Substitutions in a minibinder against avian leukosis virus reverse transcriptase

The target was the reverse transcriptase domain of the Gag-Pol polyprotein from avian leukosis virus subgroup A: LQLGHIEPSLSCWNTPVFVIRKASGSYRLLHDLRAVNAKLVPFGAVQQGAPVLSALPRGWPLMVLDLKDCFFSIPLAEQDREAFAFTLPSVNNQAPARRFQWKVLPQGMTCSPTICQLVVGQVLEPLRLKHPSLRMLHYMDDLLLAASSHDGLEAAGEEVISTLERAGFTISPDKIQREPGVQYLGYKL

The starting binder had this sequence: SDESEREFERLLREFARIFSSPRLSREGVEELIRLLRERVDDPEHRRVYKIMIAQLRIVLRYMPPQ

Here is the predicted structure of the unmutated complex.
Amino acid sequence: LQLGHIEPSLSCWNTPVFVIRKASGSYRLLHDLRAVNAKLVPFGAVQQGAPVLSALPRGWPLMVLDLKDCFFSIPLAEQDREAFAFTLPSVNNQAPARRFQWKVLPQGMTCSPTICQLVVGQVLEPLRLKHPSLRMLHYMDDLLLAASSHDGLEAAGEEVISTLERAGFTISPDKIQREPGVQYLGYKL
Amino acid sequence: SDESEREFERLLREFARIFSSPRLSREGVEELIRLLRERVDDPEHRRVYKIMIAQLRIVLRYMPPQ
Repeated sequence: LQLGHIEPSLSCWNTPVFVIRKASGSYRLLHDLRAVNAKLVPFGAVQQGAPVLSALPRGWPLMVLDLKDCFFSIPLAEQDREAFAFTLPSVNNQAPARRFQWKVLPQGMTCSPTICQLVVGQVLEPLRLKHPSLRMLHYMDDLLLAASSHDGLEAAGEEVISTLERAGFTISPDKIQREPGVQYLGYKL
Repeated sequence: SDESEREFERLLREFARIFSSPRLSREGVEELIRLLRERVDDPEHRRVYKIMIAQLRIVLRYMPPQ
């Protein structure tokens, strides 16, 4: 549980949370927003499909980047945080429940993927304009770059990483993939 | 109420248009925030309206300045 992502709350609102165990042995808190999401259902139907991979030029070198915890990189304004309050359950209900609120965009909200796509798109837009031949395919935590030369791809990759880090995103350095054999959105390329 | 639900559906439709619009304007986002703030006293939808405002404020943060 990251203390930088949540803070104590006096809000009257409450959202249930679940705790799950990751394969690494660590735990992740899932914010159950299903009641709120039910009122926002019309948004969920605008899930874009994966980017069209067949539009990539054949033979161009590829690089795949991983944006670590994309949602948690997007802060909520202080005045907005009370609507995102939740209560952390106590063990066996023997202690008082603790109340918190998110400081960043929480997981499990229907609109969070759409917001993440929009935010990253806006952050990368100047690079799309500066490098019109560069192909950048973004979907959630995954970013595919394609360029006409290997040296151009490496330079673009460094510029993309720098741009995203200045905007508050973290690129997982151990998950950067370079040819041969990159995997993107379940495909081997 | 029926009127509250109709207004919620109208505002939700406008909210969805922000994300599907090919031309996203700062003025359009700011106007929708204003409309949503006029309705935050609606007890049936108050939390959802505040969540929508929070998300629109994020959109404004990452838009180019005007």

All structures and effects came from computation, not from experiment.

The first mutant changed binder F to H at position 15, Q to S at position 55 and Y to F at position 62. Predicted affinity hardly moved, and the parent sequence was kept. H15 still lay against target F43, while the shorter S55 held target I115 but no longer reached M109 or C111. F62 stayed on target V119 and V123 and added A167, but binder R61 lost its hydrogen bond to the backbone of target P75. Gains and losses may have cancelled.

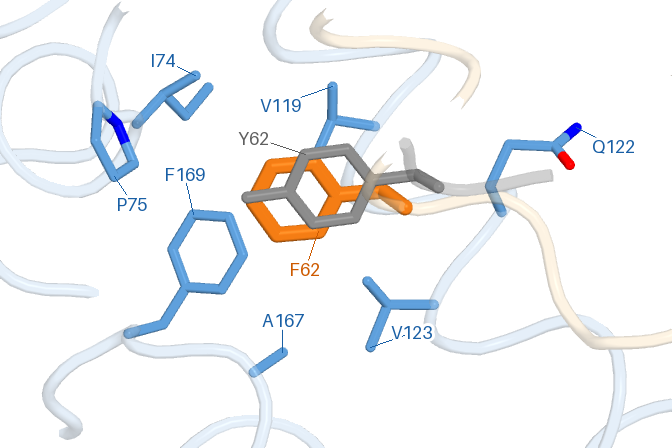
Y to F at position 62 near target V119, V123 and A167, with the old side chain gray, the new one orange and target residues blue. Here and below, any dashes link polar atoms that lie close in one sampled model; the description keeps to bonds found in a majority of the models.

The second mutant, F to H at position 8, was predicted to be tolerated without benefit and was not kept. The phenylalanine had rested on target K39, which the histidine only grazed. Binder L12, F15 and A16 picked up target V41, perhaps compensating.

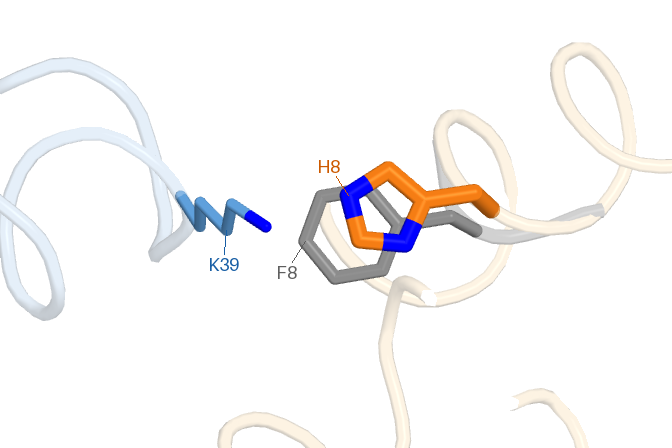
F to H at position 8, beside target K39.

Next came F to I at position 19, R to Y at position 47 and I to Y at position 51, together predicted to impair binding. Binder R47 had hydrogen-bonded to target T15 and the backbone of A85 and A83, whereas Y47 kept only the packing against target W13. Y51 made its own hydrogen bond to target T15 and spread over more hydrophobic surface, but I19 gave up target F43, I115 and L118. The added packing apparently did not repay these losses.

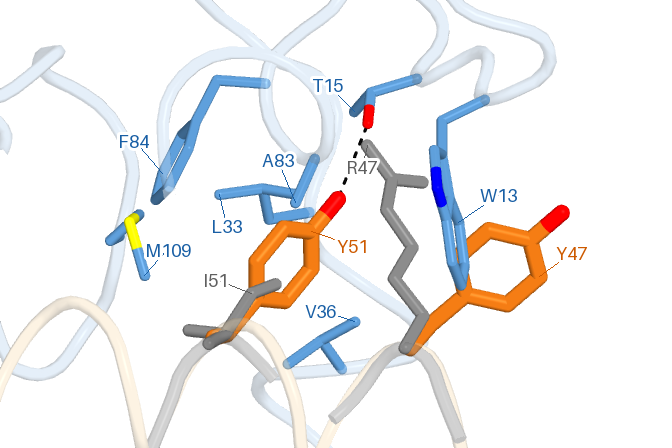
I to Y at position 51 and R to Y at position 47, with target W13, T15, V36 and F84.

The fourth mutant combined I to K at position 53, R to M at position 57 and Y to V at position 62. Its predicted effect was negative. Binder R57 had lain against target Q79 and formed a salt bridge with D80, and neither M57 nor K53 found a lasting partner. V62 met target I115, L118 and V119 as the whole binder shifted. The lost salt bridge was a plausible cost, although the shift made blame hard to assign.

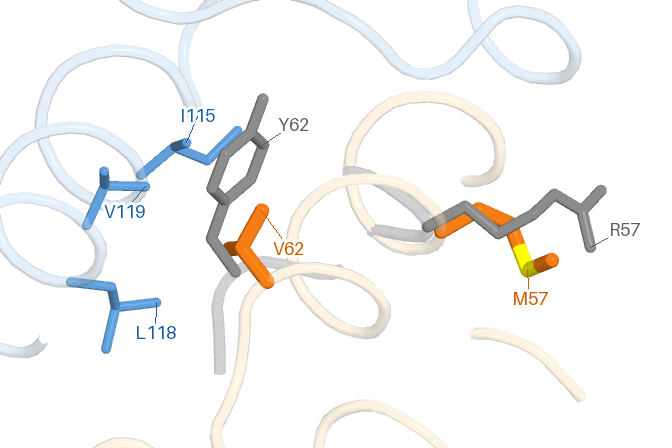
Y to V at position 62 and R to M at position 57, with the old binder laid onto the new pose by target I115, L118 and V119.

With L to S at position 12, E to R at position 38 and K to R at position 50, predicted affinity increased, and this mutant became the parent sequence. R50 preserved the lysine's contact with target W13 and salt bridge to E82, adding packing against E82 and a hydrogen bond to the Q79 backbone. A guanidinium group can serve several acceptors at once, which may have helped, though it was never tested alone. S12 gave up the leucine's packing against target L40 and P42, and position 38 stayed clear of the target.

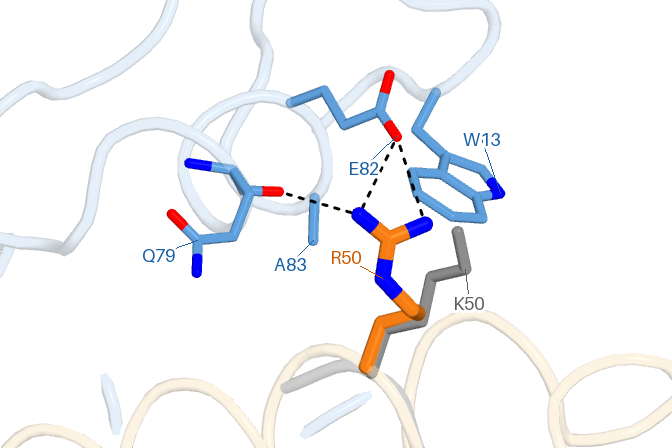
K to R at position 50, among target W13, Q79, E82 and A83.

The sixth mutant carried F to M at position 15, H to Y at position 45 and V to I at position 48. The predicted effect was neutral, so the parent sequence stood. Position 15 traded target F43 for L40, position 48 moved from target K39 and L40 to L30, L33 and V36, and Y45 had no stable contact. This looked like an exchange of comparable hydrophobic contacts.

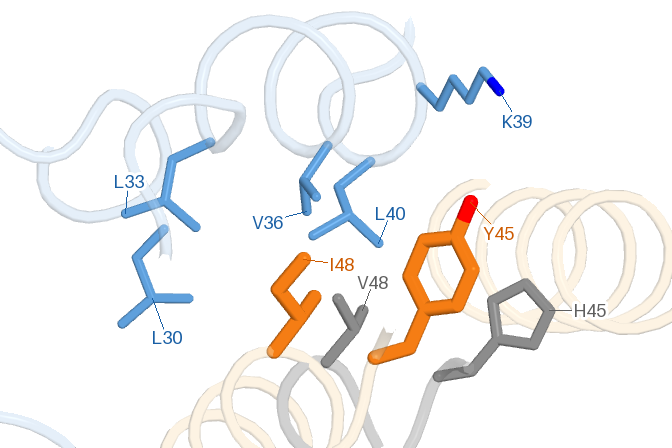
V to I at position 48 and H to Y at position 45, with target L30, L33, V36, K39 and L40.

Changing R to F at position 46 and R to W at position 61 was predicted to be severely damaging. F46 still lay on target W13, but W61 lost the hydrogen bond to the target P75 backbone and made no consistent contact in its place. Binder E44 and R47 also lost hydrogen bonds, to target K39 and A83 respectively. These polar losses probably contributed, though they did not fully explain so large a drop.

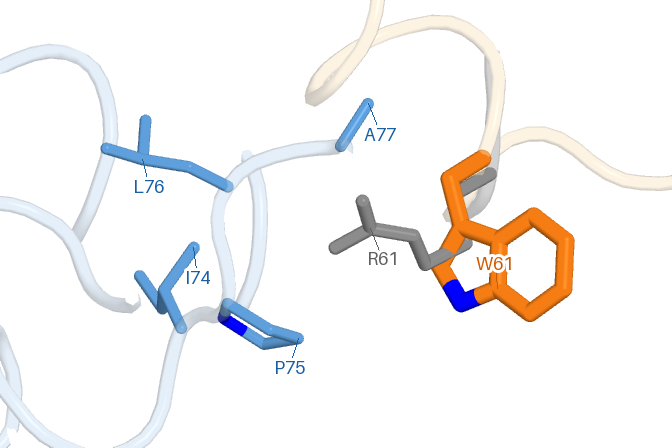
R to W at position 61, near target I74, P75, L76 and A77.

The eighth mutant had F to M at position 15, S to G at position 20 and V to I at position 48. It was expected neither to help nor to hurt, and was set aside. M15 retained target F43, I48 added target V36 to K39 and L40, and position 20 remained out of contact. Positions 15 and 48 again seemed to accept other hydrophobic side chains.

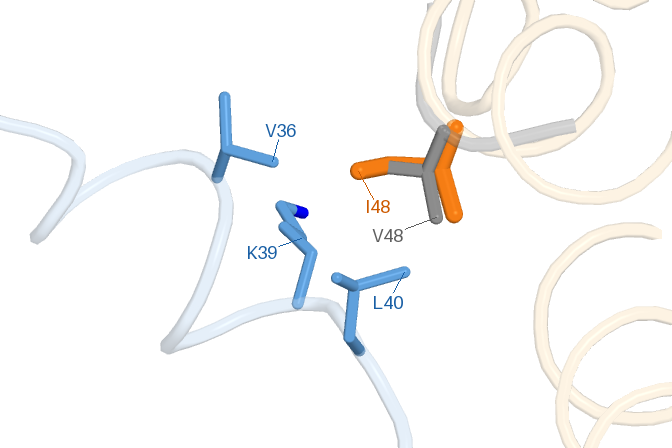
V to I at position 48, with target V36, K39 and L40.

A to N at position 16, F to I at position 19 and L to F at position 24 left predicted affinity about level, and none was carried forward. N16 kept target F43 and hydrogen-bonded to the L40 backbone. I19 held target T114 and I115 while swapping L118 for C111, and F24 covered target L118 as the leucine had. An aromatic ring at position 19 thus appeared dispensable.

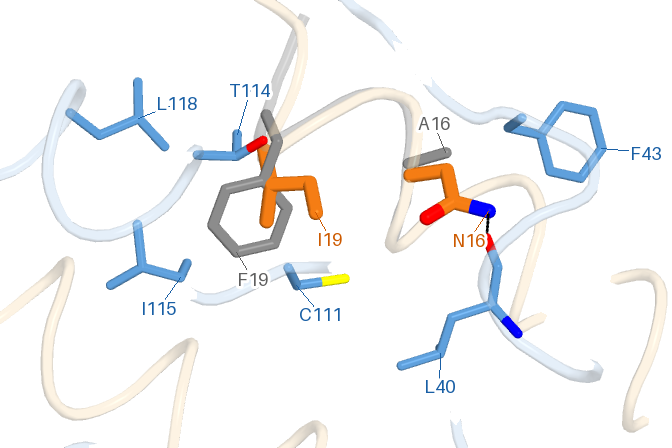
F to I at position 19 and A to N at position 16, with target L40, F43, C111, T114 and I115.

The tenth mutant, H to Y at position 45 alone, was expected to hurt. The tyrosine settled against target K39, which the histidine had only brushed. However, the backbone of binder E44 lost its hydrogen bond to that lysine, and binder M52 left target L40. The larger ring may have gained its contact at its neighbors' expense in this parent sequence.

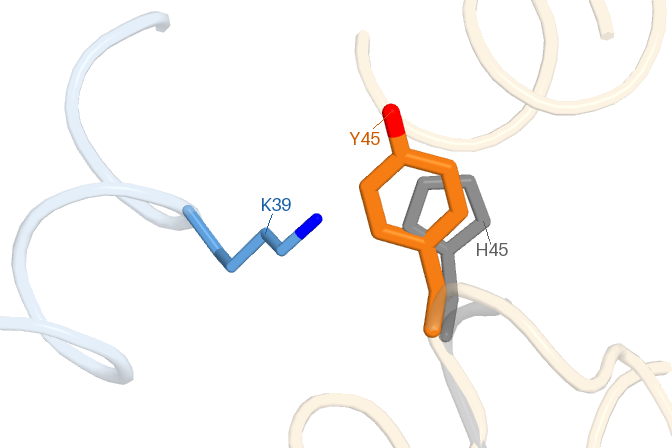
H to Y at position 45, beside target K39.

When Y to F at position 62 was made on its own, predicted affinity decreased. As in the first mutant, the ring kept target V119 and V123 and gained A167, while binder R61 lost its hydrogen bond to target P75. The tyrosine hydroxyl had no hydrogen bond to the target, so any benefit was probably indirect, perhaps in positioning this end of the helix. Other sequence differences may have masked that cost earlier.

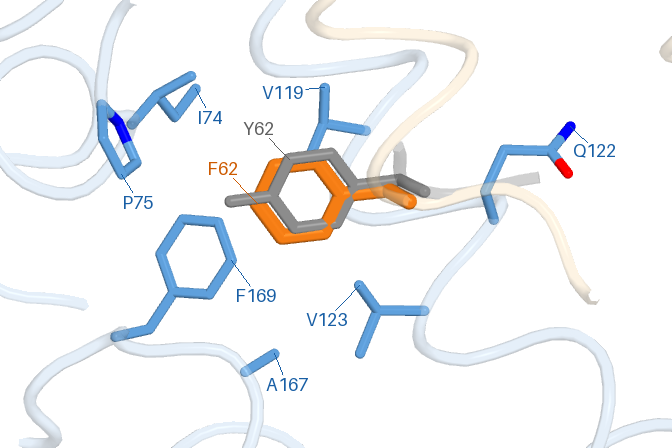
Y to F at position 62, with target P75, V119, V123 and A167.

The twelfth mutant changed R to Q at position 57, and the predicted effect was negative. The glutamine scarcely reached target D80, whereas the arginine had formed a salt bridge with it and leaned on target Q79. Since this was a lone substitution, it suggested that polarity was not enough here, and that arginine's charge or length mattered.

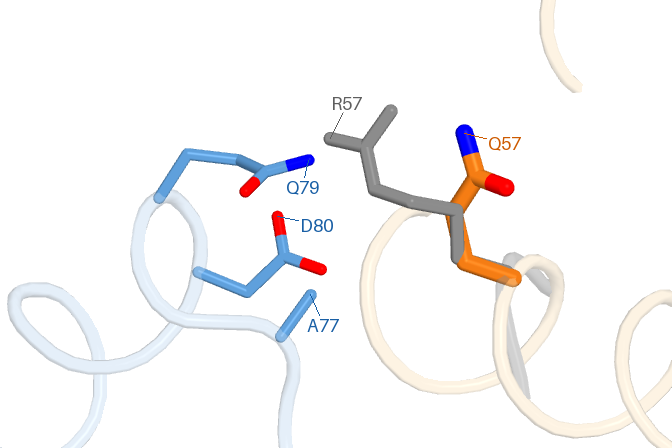
R to Q at position 57, near target A77, Q79 and D80.

F to H at position 8, E to R at position 14 and F to L at position 19 were together predicted to improve binding slightly, and entered the parent sequence. This time H8 both lay against target K39 and hydrogen-bonded to its backbone, which phenylalanine's side chain cannot do. L19 kept target I115 and L118 and exchanged T114 for V46 and C111. Position 14 made no lasting contact before or after. The gain could not be assigned to any one substitution.

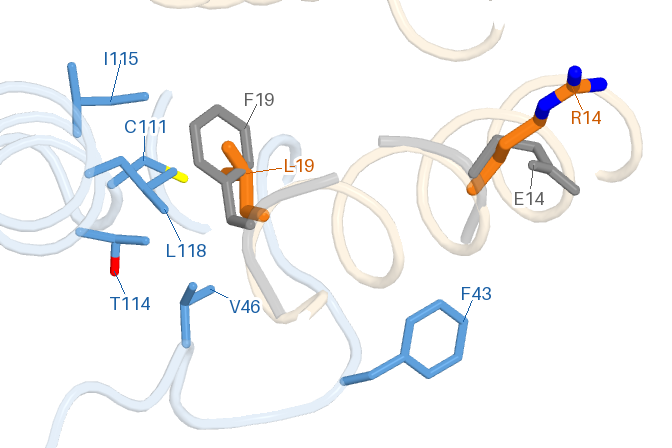
F to L at position 19 and E to R at position 14, with target V46, C111, T114, I115 and L118.

The fourteenth mutant, V to L at position 40 in a binder loop, was predicted to be slightly advantageous and became the parent sequence. Neither side chain engaged the target, and binder L19 lost target V46, so the contacts did not explain the result.

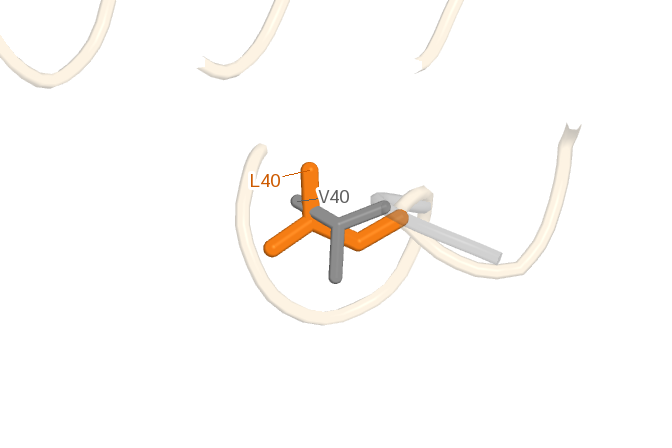
V to L at position 40 of the binder, with no target residue close enough to be drawn.

Pairing R to H at position 57 with I to V at position 58 was predicted to impair binding. H57 hydrogen-bonded to target D80 but lacked the salt bridge and the contact with target Q79. The smaller V58 touched target L76 instead of I74. Either could have been responsible, but the result fitted the other replacements of R57, since histidine is shorter and usually uncharged.

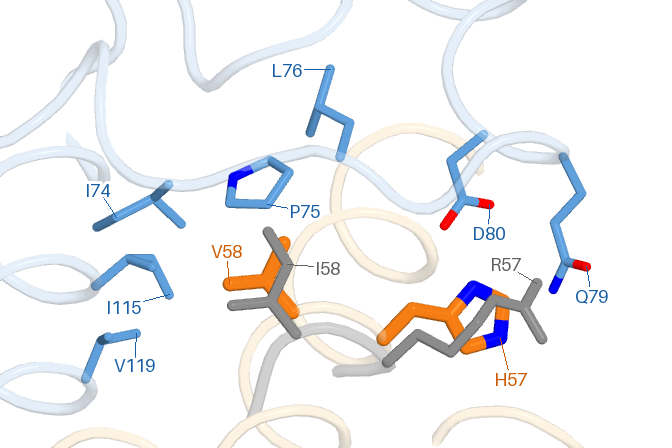
I to V at position 58 and R to H at position 57, with target I74, L76, Q79 and D80.

The sixteenth mutant joined H to Y at position 45 with Q to L at position 55. It was expected to help slightly, and both were kept. Y45 again rested on target K39. Binder Q55 had touched only target I115 in the parent sequence, whereas L55 reached target M109 and C111 too. Leucine suited that nonpolar patch and seemed the likelier contributor, given the earlier result for Y45, but it was never isolated and the parent sequence had since changed.

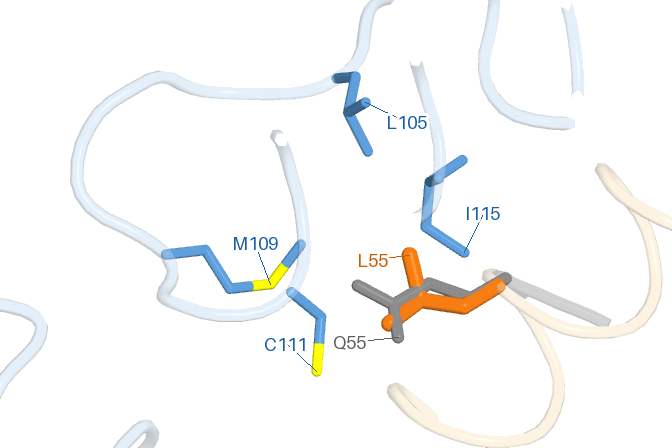
Q to L at position 55, among target L105, M109, C111 and I115.

That mutant was the best design overall, predicted to bind far better than the starting binder, with moderate confidence in its modelled interface. It carried H8, S12, R14, L19, R38, L40, Y45, R50 and L55 as its substitutions: SDESEREHERLSRRFARILSSPRLSREGVEELIRLLRRRLDDPEYRRVYRIMIALLRIVLRYMPPQ

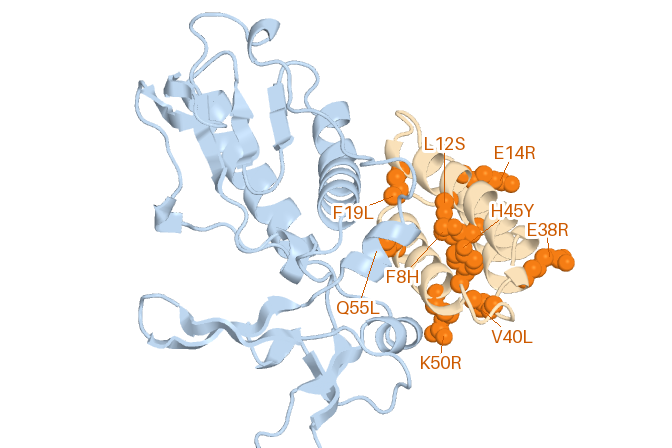
The whole final complex, with the target pale blue, the binder pale orange and side chains that differ from the start as orange spheres.

The predictions favored a binder whose third helix combined arginines with a hydrophobic face. Binder R46, R47 and R50 gathered on target W13, with R47 hydrogen-bonding to target T15 and nearby backbone. Binder R50 and R57 paired with target E82 and D80 respectively, and binder R61 reached the target P75 backbone. Aliphatic side chains suited the nonpolar surface, with binder I51 on target V36, L40 and F84, binder L55 on target M109, C111 and I115, and binder I58 on target I74. Tyrosine was preferred at position 62, against target V119 and V123. The first helix was more permissive, accommodating histidine at position 8 by target K39 and leucine at position 19 by target C111 and I115.

The predictions argued against trimming Y62, introducing Y45 alone or, above all, replacing the third helix's arginines with neutral side chains. Every mutant that removed one of those arginines lowered predicted affinity, although only R57 was tested by itself.